Substitutions in an antibody Fv against an archaeal molybdopterin synthase sulfur carrier subunit

The target, the sulfur carrier subunit of molybdopterin synthase: MVKVKLFANFREIVGSKEIEVNVKSVKELLDLLVKDHPKLKDHFSGDKIKEYVHIMINGKIVDDLNVGLKQNDVVAIFPPVSGG

The starting Fv, numbered sequentially along each chain: VH: DVQLQESGPSLVKPSQTLSLTCSVTGDSITRDSWSWIRKFPGNRLEYMGFVYSNGRTYYNPSLKSRISITRDTSKNQYYLDLNSVTTEDTATYYCANDKRGYWGQGTLVTVSA VL: DIVLTQSPATLSVTPGNSVSLSCRASQSIMGFLHWYQQKSHESPRLLIKYADRLLSGIPSRFSGSGSGTDFTLSINSVETEDFGMYFCQQRWAKLPTFGGGTKLEIK

The predicted pose of the binder on its target:
Amino acid sequence: MVKVKLFANFREIVGSKEIEVNVKSVKELLDLLVKDHPKLKDHFSGDKIKEYVHIMINGKIVDDLNVGLKQNDVVAIFPPVSGG
Amino acid sequence: DVQLQESGPSLVKPSQTLSLTCSVTGDSITRDSWSWIRKFPGNRLEYMGFVYSNGRTYYNPSLKSRISITRDTSKNQYYLDLNSVTTEDTATYYCANDKRGYWGQGTLVTVSA
Amino acid sequence: DIVLTQSPATLSVTPGNSVSLSCRASQSIMGFLHWYQQKSHESPRLLIKYADRLLSGIPSRFSGSGSGTDFTLSINSVETEDFGMYFCQQRWAKLPTFGGGTKLEIK
Repeated sequence: MVKVKLFANFREIVGSKEIEVNVKSVKELLDLLVKDHPKLKDHFSGDKIKEYVHIMINGKIVDDLNVGLKQNDVVAIFPPVSGG
Repeated sequence: DVQLQESGPSLVKPSQTLSLTCSVTGDSITRDSWSWIRKFPGNRLEYMGFVYSNGRTYYNPSLKSRISITRDTSKNQYYLDLNSVTTEDTATYYCANDKRGYWGQGTLVTVSA
Repeated sequence: DIVLTQSPATLSVTPGNSVSLSCRASQSIMGFLHWYQQKSHESPRLLIKYADRLLSGIPSRFSGSGSGTDFTLSINSVETEDFGMYFCQQRWAKLPTFGGGTKLEIK
């Protein structure tokens, strides 16, 4: 199982600050989240991680959908901080 | 191979609108985000704004009443309009996909009477 | 806006010596810091993403380090083609911002 921590608007859409899922890659995780929560489609769909999505695995920044996930990995998904 | 090229006037009068075109080859502008960034005399860089793959835009709050970024997906081009320019808008203007390290050559725009 | 303060403003170095360039953020940006080189009459060239990830094709004498608020670009054994401006950029916030730059020049 992979633990997924969600922040800000992503937390609000999913309805939980964390979930556990059985997925093998970042792409598979984002596809599952869109399937379960269609409002995430604009954020998580496509062939690249969107500019307004930050993803970390075990505290390390990830910018590639093809990165693999292992049992007990912790994934954090959050938007950029609003500037201004 | 992604390439970007700016085009437009090199001289604009105060109070007019500065309008630039970025022509993109080697990728579709609908599949990524595309930016306008300017460099003032004295080497200060300012991020002006960008257009997302879905066509939504984000503008630097310091410019938000004056800036518009648009695109023509059939020409694979995106555009900058900066209204009500002053001499403080004199800069080299770049179009870029900066997160991937792709930049145009830059175009110097001078705002002068 | 997140302010990036680069120091020194100018760094004079003899080719073959090593240098370090500093970038400090006004708040934590985690590791969302990128380094650019810009030579005279050229467009910016991305060197390093996410503080320490060297882009393909960039010489290995370039390296980056840091996290949070304090970041360093190091050039081991500076070569004549390395002279020019160096900018840090944060992409942690929705509005990316740049540092004021460090000019690397021949001593």

All structures and binding changes here are computed predictions, not laboratory measurements.

1. Problem: The template, meaning the best design so far, is at first the starting Fv. Its VL Phe32 rests on target His54 and Ile61, VL Arg53 contacts Ile61, and VL Lys94 pairs backbones with target Val81. Are VL F32P, R53K and K94Y together tolerated without loss of predicted affinity? Solution: No, much is lost. No reliable complex emerges, and the blame cannot be divided among the three substitutions.

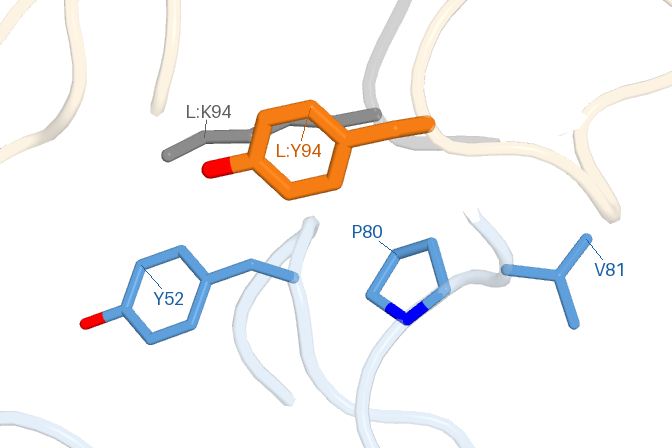
VL K94Y beside target Tyr52, Pro80 and Val81, with the old side chain gray, the new one orange and target residues blue. In every panel, a dashed line is a polar contact in that particular model; the text counts only contacts that most of the models share.

2. Problem: VH Asp32, in CDR-H1, forms a salt bridge with target Lys48. What happens to predicted affinity when D32N is introduced? Solution: It holds about steady, and the template stays. Asparagine keeps the size but drops the charge and only grazes Lys48, so this bridge seems to contribute little.

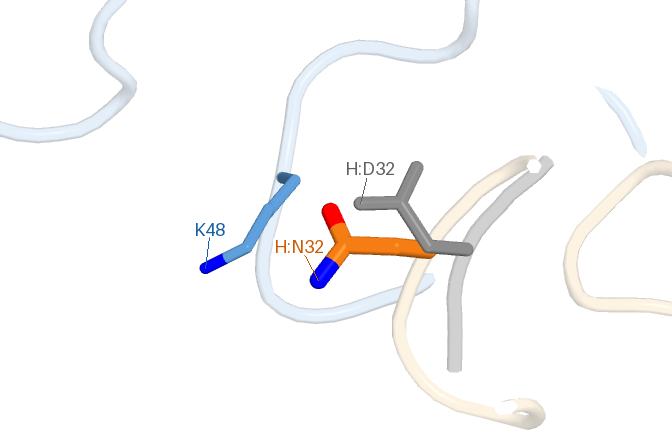
VH D32N with target Lys48.

3. Problem: VL Arg91, in CDR-L3, forms a salt bridge with target Glu51. If R91M were made, would predicted binding suffer? Solution: Yes, severely. The model cannot place this mutant with confidence. Methionine is long but neutral, so the positive charge facing Glu51 probably helps anchor the Fv.

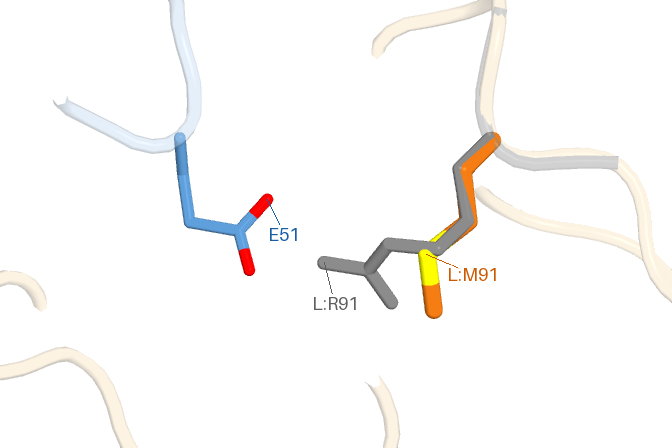
VL R91M laid onto the template's pose, with target Glu51.

4. Problem: VL Arg53, in CDR-L2, lies against target Ile61 and hydrogen-bonds to its backbone. Could R53G boost binding? Solution: No, predicted binding falls sharply, leaving no dependable pose. Glycine has no side chain to supply either contact and may also loosen the loop.

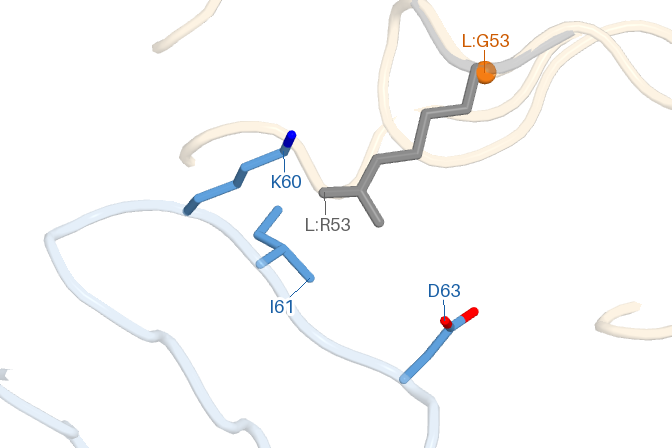
VL R53G laid onto the template's pose, with target Lys60, Ile61 and Asp63.

5. Problem: VL Lys94, in CDR-L3, makes a backbone-to-backbone hydrogen bond with target Val81. Is K94Q tolerated without loss of affinity? Solution: Yes, and predicted affinity even improves, making this mutant the template. Glutamine keeps the same bond, so the contacts do not explain the gain. Perhaps a neutral side chain suits this spot better than a charged one.

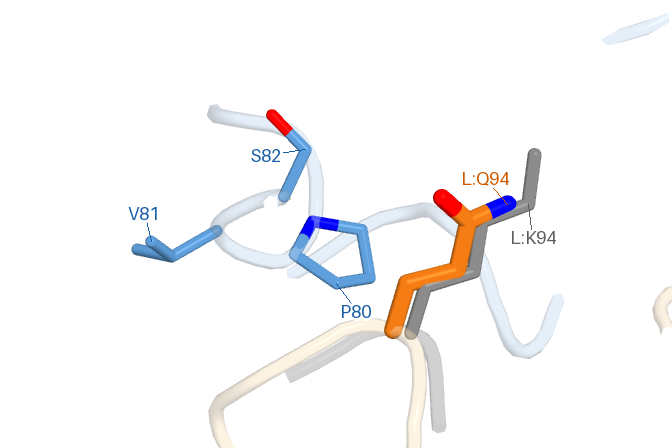
VL K94Q with target Pro80, Val81 and Ser82.

6. Problem: VL Phe32, in CDR-L1, packs against target His54 and Ile61. What happens to affinity when F32L is introduced? Solution: Predicted affinity falls. Leucine still reaches both residues, so being hydrophobic and in contact is apparently not enough. A broad, flat ring probably covers this patch better.

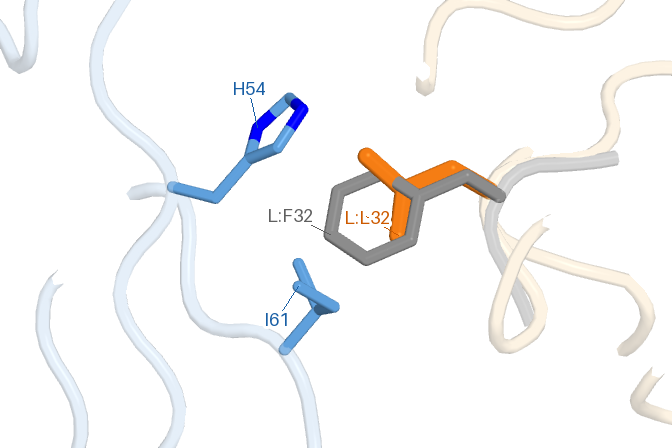
VL F32L with target His54 and Ile61.

7. Problem: VH Ser33 sits against target Glu51, VL Phe32 covers target His54 and Ile61, and VL Ala93 brushes target Pro80 and Val81. If VH S33R, VL F32T and VL A93V were made together, would binding suffer? Solution: Yes, it is predicted to suffer. Arg33 gains a salt bridge to Glu51 and Val93 leans on Pro80, but Thr32 scarcely reaches its partners. The pose shifts, bringing contacts with target Asp63 and Phe78 while parting VH Tyr52 from target Tyr52 and breaking the backbone bond from VL Trp92 to Val81. Losing the ring is a plausible cause, though it is not isolated here.

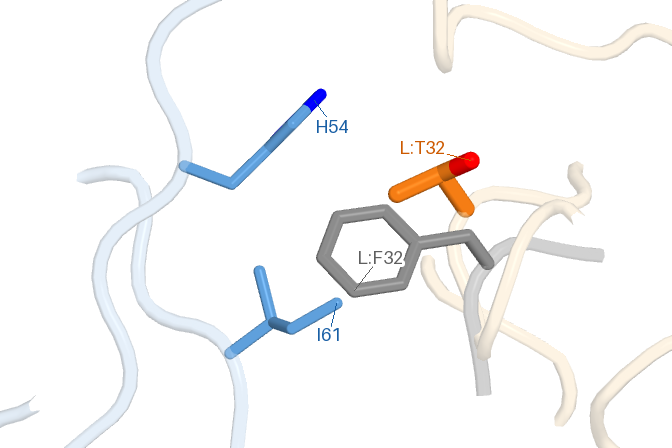
VL F32T with target His54 and Ile61.

8. Problem: VH Arg100, in CDR-H3, holds its positive charge close to that of target Lys48. Could R100Y boost binding? Solution: No, predicted binding stays about level, and the template is unchanged. Tyrosine packs against Lys48, VH Asp27 gains a salt bridge to that lysine, and VH Tyr52 meets target Glu51. These changes look favorable, and the contacts leave the flat result unexplained.

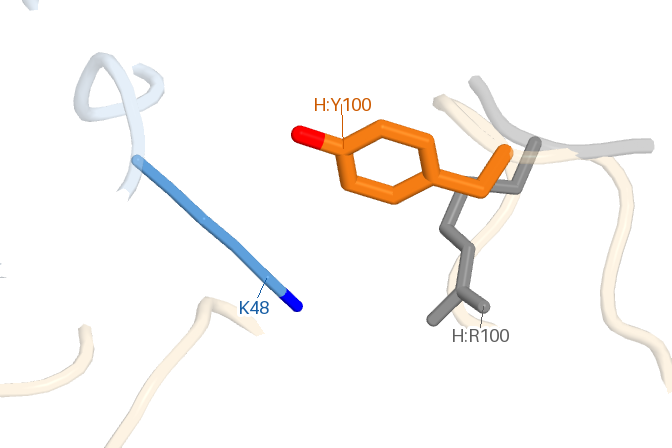
VH R100Y with target Lys48.

9. Problem: In the present template, VH Asp32 lies near the like charge of target Glu51. Is D32F tolerated without loss of affinity? Solution: No, predicted affinity drops. Phenylalanine settles against target Lys48, and VH Arg100 no longer sits near that lysine. Since asparagine also removes the charge and is tolerated, the trouble is probably a bulky, nonpolar ring among charged residues.

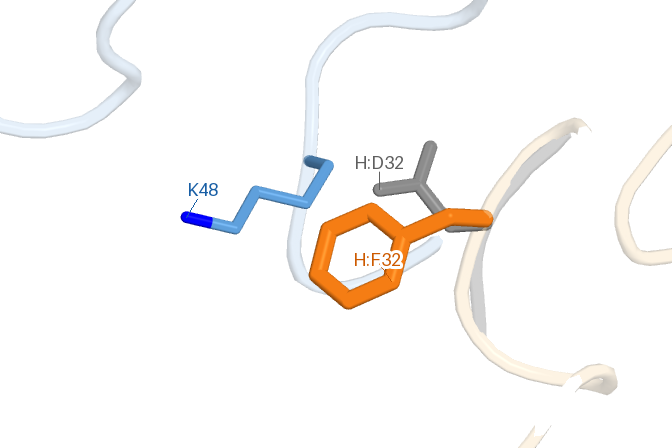
VH D32F with target Lys48.

10. Problem: VH Arg56, in CDR-H2, forms a salt bridge with target Asp42. What happens to affinity when R56Y is introduced? Solution: It is computed to fall. Tyrosine finds no lasting partner, and the backbone bond between VL Trp92 and target Val81 disappears. The cost may come from the lost charge or from that distant disturbance.

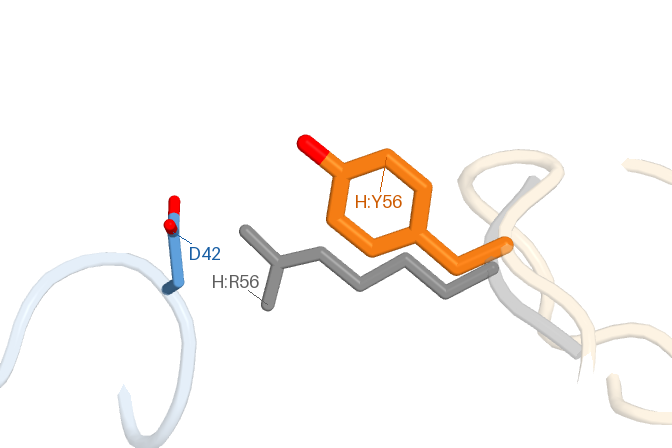
VH R56Y with target Asp42.

11. Problem: VH Lys99 skims target Glu51, VL Phe32 rests on target His54 and Ile61, and VL Tyr50 covers target Ile61 and Asp63. If VH K99A, VL F32P and VL Y50N were combined, would binding suffer? Solution: Yes, heavily, in a prediction that yields no trustworthy pose. Removing both rings around Ile61 likely weakens the hydrophobic center of the interface, though no substitution can be singled out.

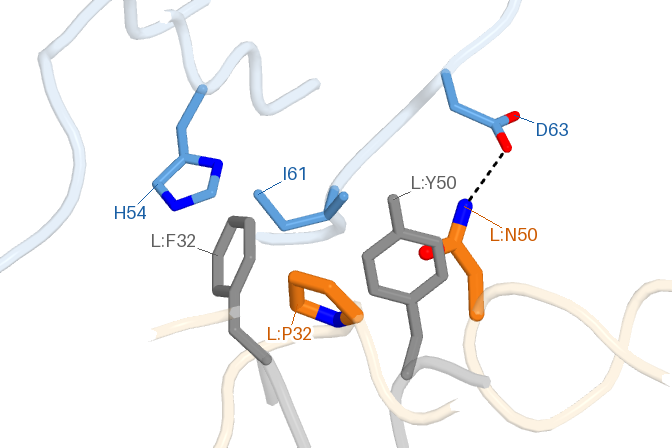
VL Y50N and F32P with target His54, Ile61 and Asp63.

12. Problem: VH Arg56 pairs with target Asp42, and VH Arg100 neighbors target Lys48. VL Trp92 packs on target His54, Phe78 and Val81, while its backbone hydrogen-bonds to His54 and Val81. Could VH R56K, VH R100Y and VL W92L together boost binding? Solution: Yes, predicted binding rises, and all three enter the template. Leu92 keeps both hydrogen bonds and its packing on Val81, while VL Met30 now reaches Phe78. Tyr100 lies against Lys48, again bringing VH Asp27 to that lysine and VH Tyr52 to target Glu51. Lys56 holds no stable contact, so the Asp42 bridge is dispensable here. R100Y alone makes little difference, which suggests that the gain needs one or both of the others.

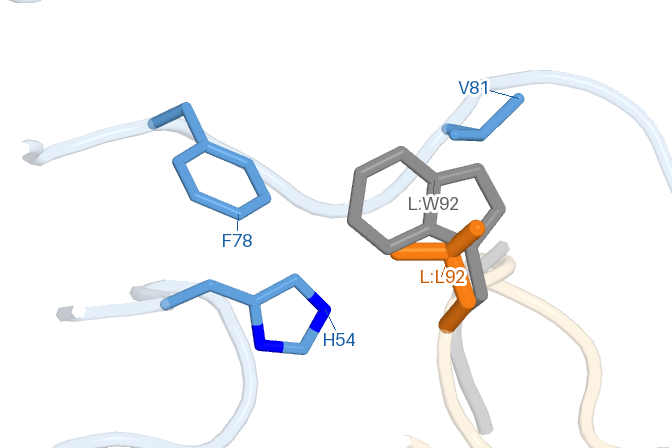
VL W92L with target His54, Phe78 and Val81.

13. Problem: VH Lys99, in CDR-H3, now hydrogen-bonds to the backbone of target Ile49. Is K99R tolerated without loss of affinity? Solution: Yes, and modelled affinity even improves, so this mutant becomes the template. Arginine keeps the bond and also packs against target Glu51. Its longer side chain and broad, positive tip probably let it serve both sites at once.

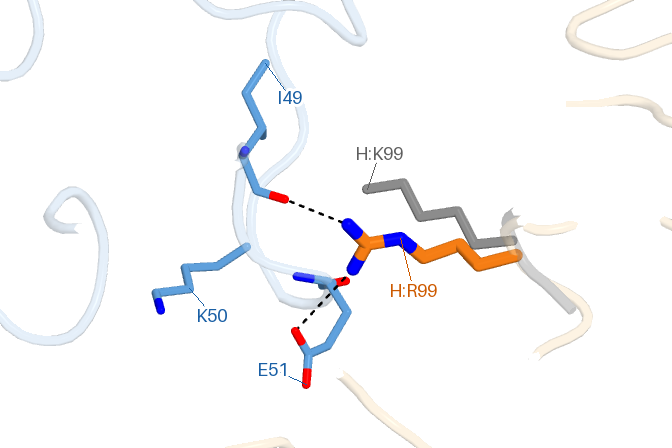
VH K99R with target Ile49, Lys50 and Glu51.

14. Problem: VH Arg31, in CDR-H1, forms a salt bridge with target Asp47. What happens to affinity when R31K is introduced? Solution: Predicted affinity barely moves, and the template keeps arginine. Lysine gives up the bridge and merely brushes target Lys48, suggesting another ion pair of little worth, perhaps because water competes for it.

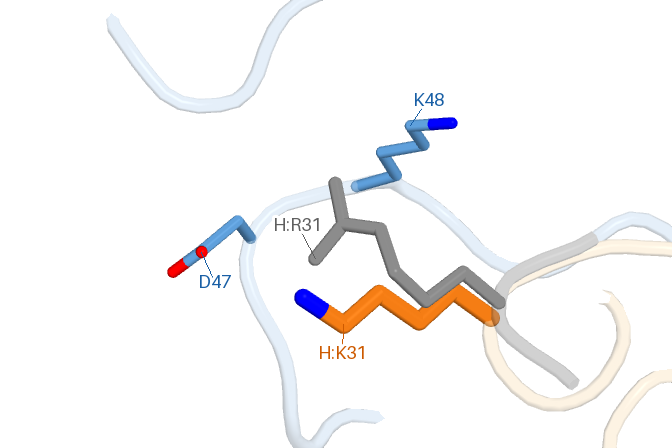
VH R31K with target Asp47 and Lys48.

15. Problem: VH Asp32 now pairs with target Lys48, VH Ser53 grazes target Lys50 and Tyr52, and VH Arg99 engages target Ile49 and Glu51. If VH D32W, S53G and R99K were made together, would binding suffer? Solution: Yes, predicted binding weakens. Trp32 lies on Lys48, Gly53 has no consistent contact, and Lys99 loses the hydrogen bond and only skims the loop. This agrees with the earlier preferences for a small residue at 32 and arginine at 99, without separating their effects.

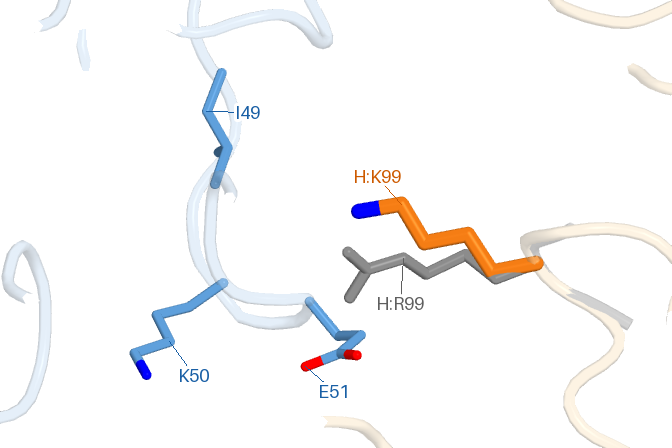
VH R99K with target Ile49, Lys50 and Glu51.

16. Problem: VH Arg99 holds target Ile49 and Glu51, VH Tyr100 rests on target Lys48, and VL Ala93 lightly touches target Pro80, Val81 and Gly84. Could VH R99K, VH Y100E and VL A93W together boost binding? Solution: No, it is expected to fall steeply. Lys99 still meets Glu51 but loses the Ile49 bond, and Glu100 fails to pair with Lys48 despite its opposite charge. Trp93 packs on Val81 and target Ser82. The weaker CDR-H3 grip may be responsible, or the bulky tryptophan may strain CDR-L3.

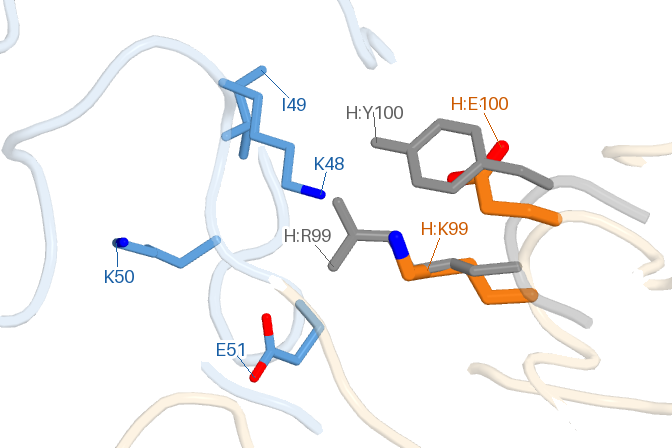
VH R99K and Y100E with target Lys48, Ile49, Lys50 and Glu51.

17. Problem: VL Phe32 now touches target Phe78 as well as His54 and Ile61. Is F32I tolerated without loss of affinity? Solution: No, the predicted loss is large. Isoleucine retains His54 and Ile61 but misses Phe78. As with leucine, a branched side chain seems a poor stand-in for the ring.

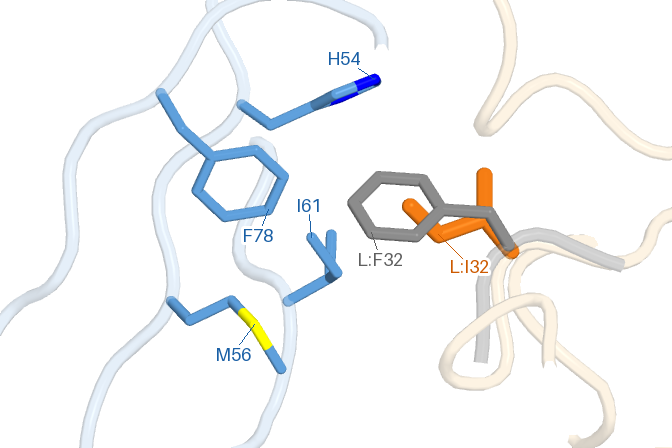
VL F32I with target His54, Met56, Ile61 and Phe78.

18. Problem: VH Tyr52 packs against target Tyr52, VL Phe32 against target His54, Ile61 and Phe78, and the framework residue VL Lys49 forms a salt bridge with target Asp63. What happens to affinity when VH Y52F, VL F32Y and VL K49M are introduced together? Solution: Predicted affinity falls. Both new rings keep the old partners, with VH Phe52 also touching target Glu51 and VL Tyr32 adding target Met56, but Met49 hardly reaches Asp63. The lost bridge or a hydroxyl in a hydrophobic patch could be the cause, and Y52F is not cleared either.

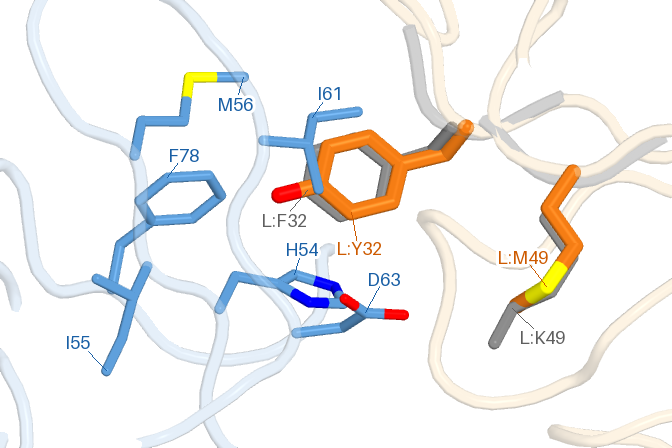
VL F32Y and K49M with target His54, Met56, Ile61, Asp63 and Phe78.

The best design overall is mutant 13, which carries VH R56K, K99R and R100Y with VL W92L and K94Q. Its interface is modelled with confidence, and it is predicted to bind far better than the starting Fv: VH: DVQLQESGPSLVKPSQTLSLTCSVTGDSITRDSWSWIRKFPGNRLEYMGFVYSNGKTYYNPSLKSRISITRDTSKNQYYLDLNSVTTEDTATYYCANDRYGYWGQGTLVTVSA VL: DIVLTQSPATLSVTPGNSVSLSCRASQSIMGFLHWYQQKSHESPRLLIKYADRLLSGIPSRFSGSGSGTDFTLSINSVETEDFGMYFCQQRLAQLPTFGGGTKLEIK

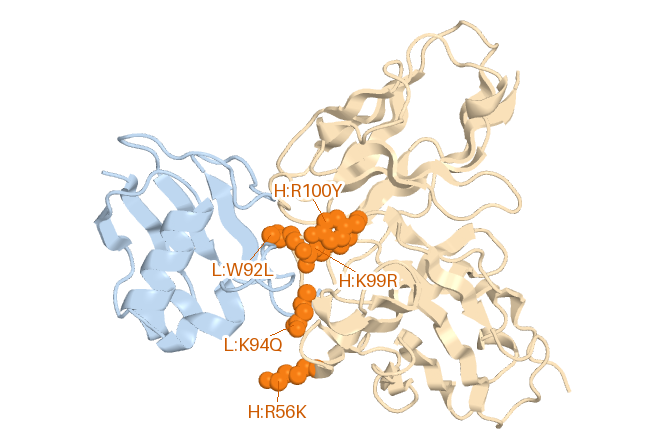
The whole final complex, with the target pale blue, the Fv pale orange and side chains that differ from the start as orange spheres.

What does this target want from a binder? On the patch formed by its His54, Met56, Ile61 and Phe78, the predictions favor phenylalanine at VL 32, flanked by VL Met30 and Tyr50. They also favor keeping VL Arg53 on the backbone of target Ile61 and, less certainly, VL Lys49 opposite target Asp63. Target Val81 is held largely through backbone bonds from VL 92 and 94, where leucine and neutral glutamine serve well.

Along the target's charged loop from Asp47 to Tyr52, the predictions favor arginine at VH 99, reaching both Ile49 and Glu51, and a small polar residue at VH 32. Tyrosine at VH 100 fits against target Lys48 but brings no gain alone. VL Arg91 is best retained, although its starting bridge to Glu51 is not among the final contacts.

The predictions argue against smaller or branched side chains at VL 32, methionine at VL 91, glycine at VL 53, bulky rings at VH 32 and tyrosine at VH 56. They also caution against valuing all contacts alike: the salt bridges from VH 31 and 32 can each be lost at little computed cost, and several mutants gain contacts while losing predicted affinity.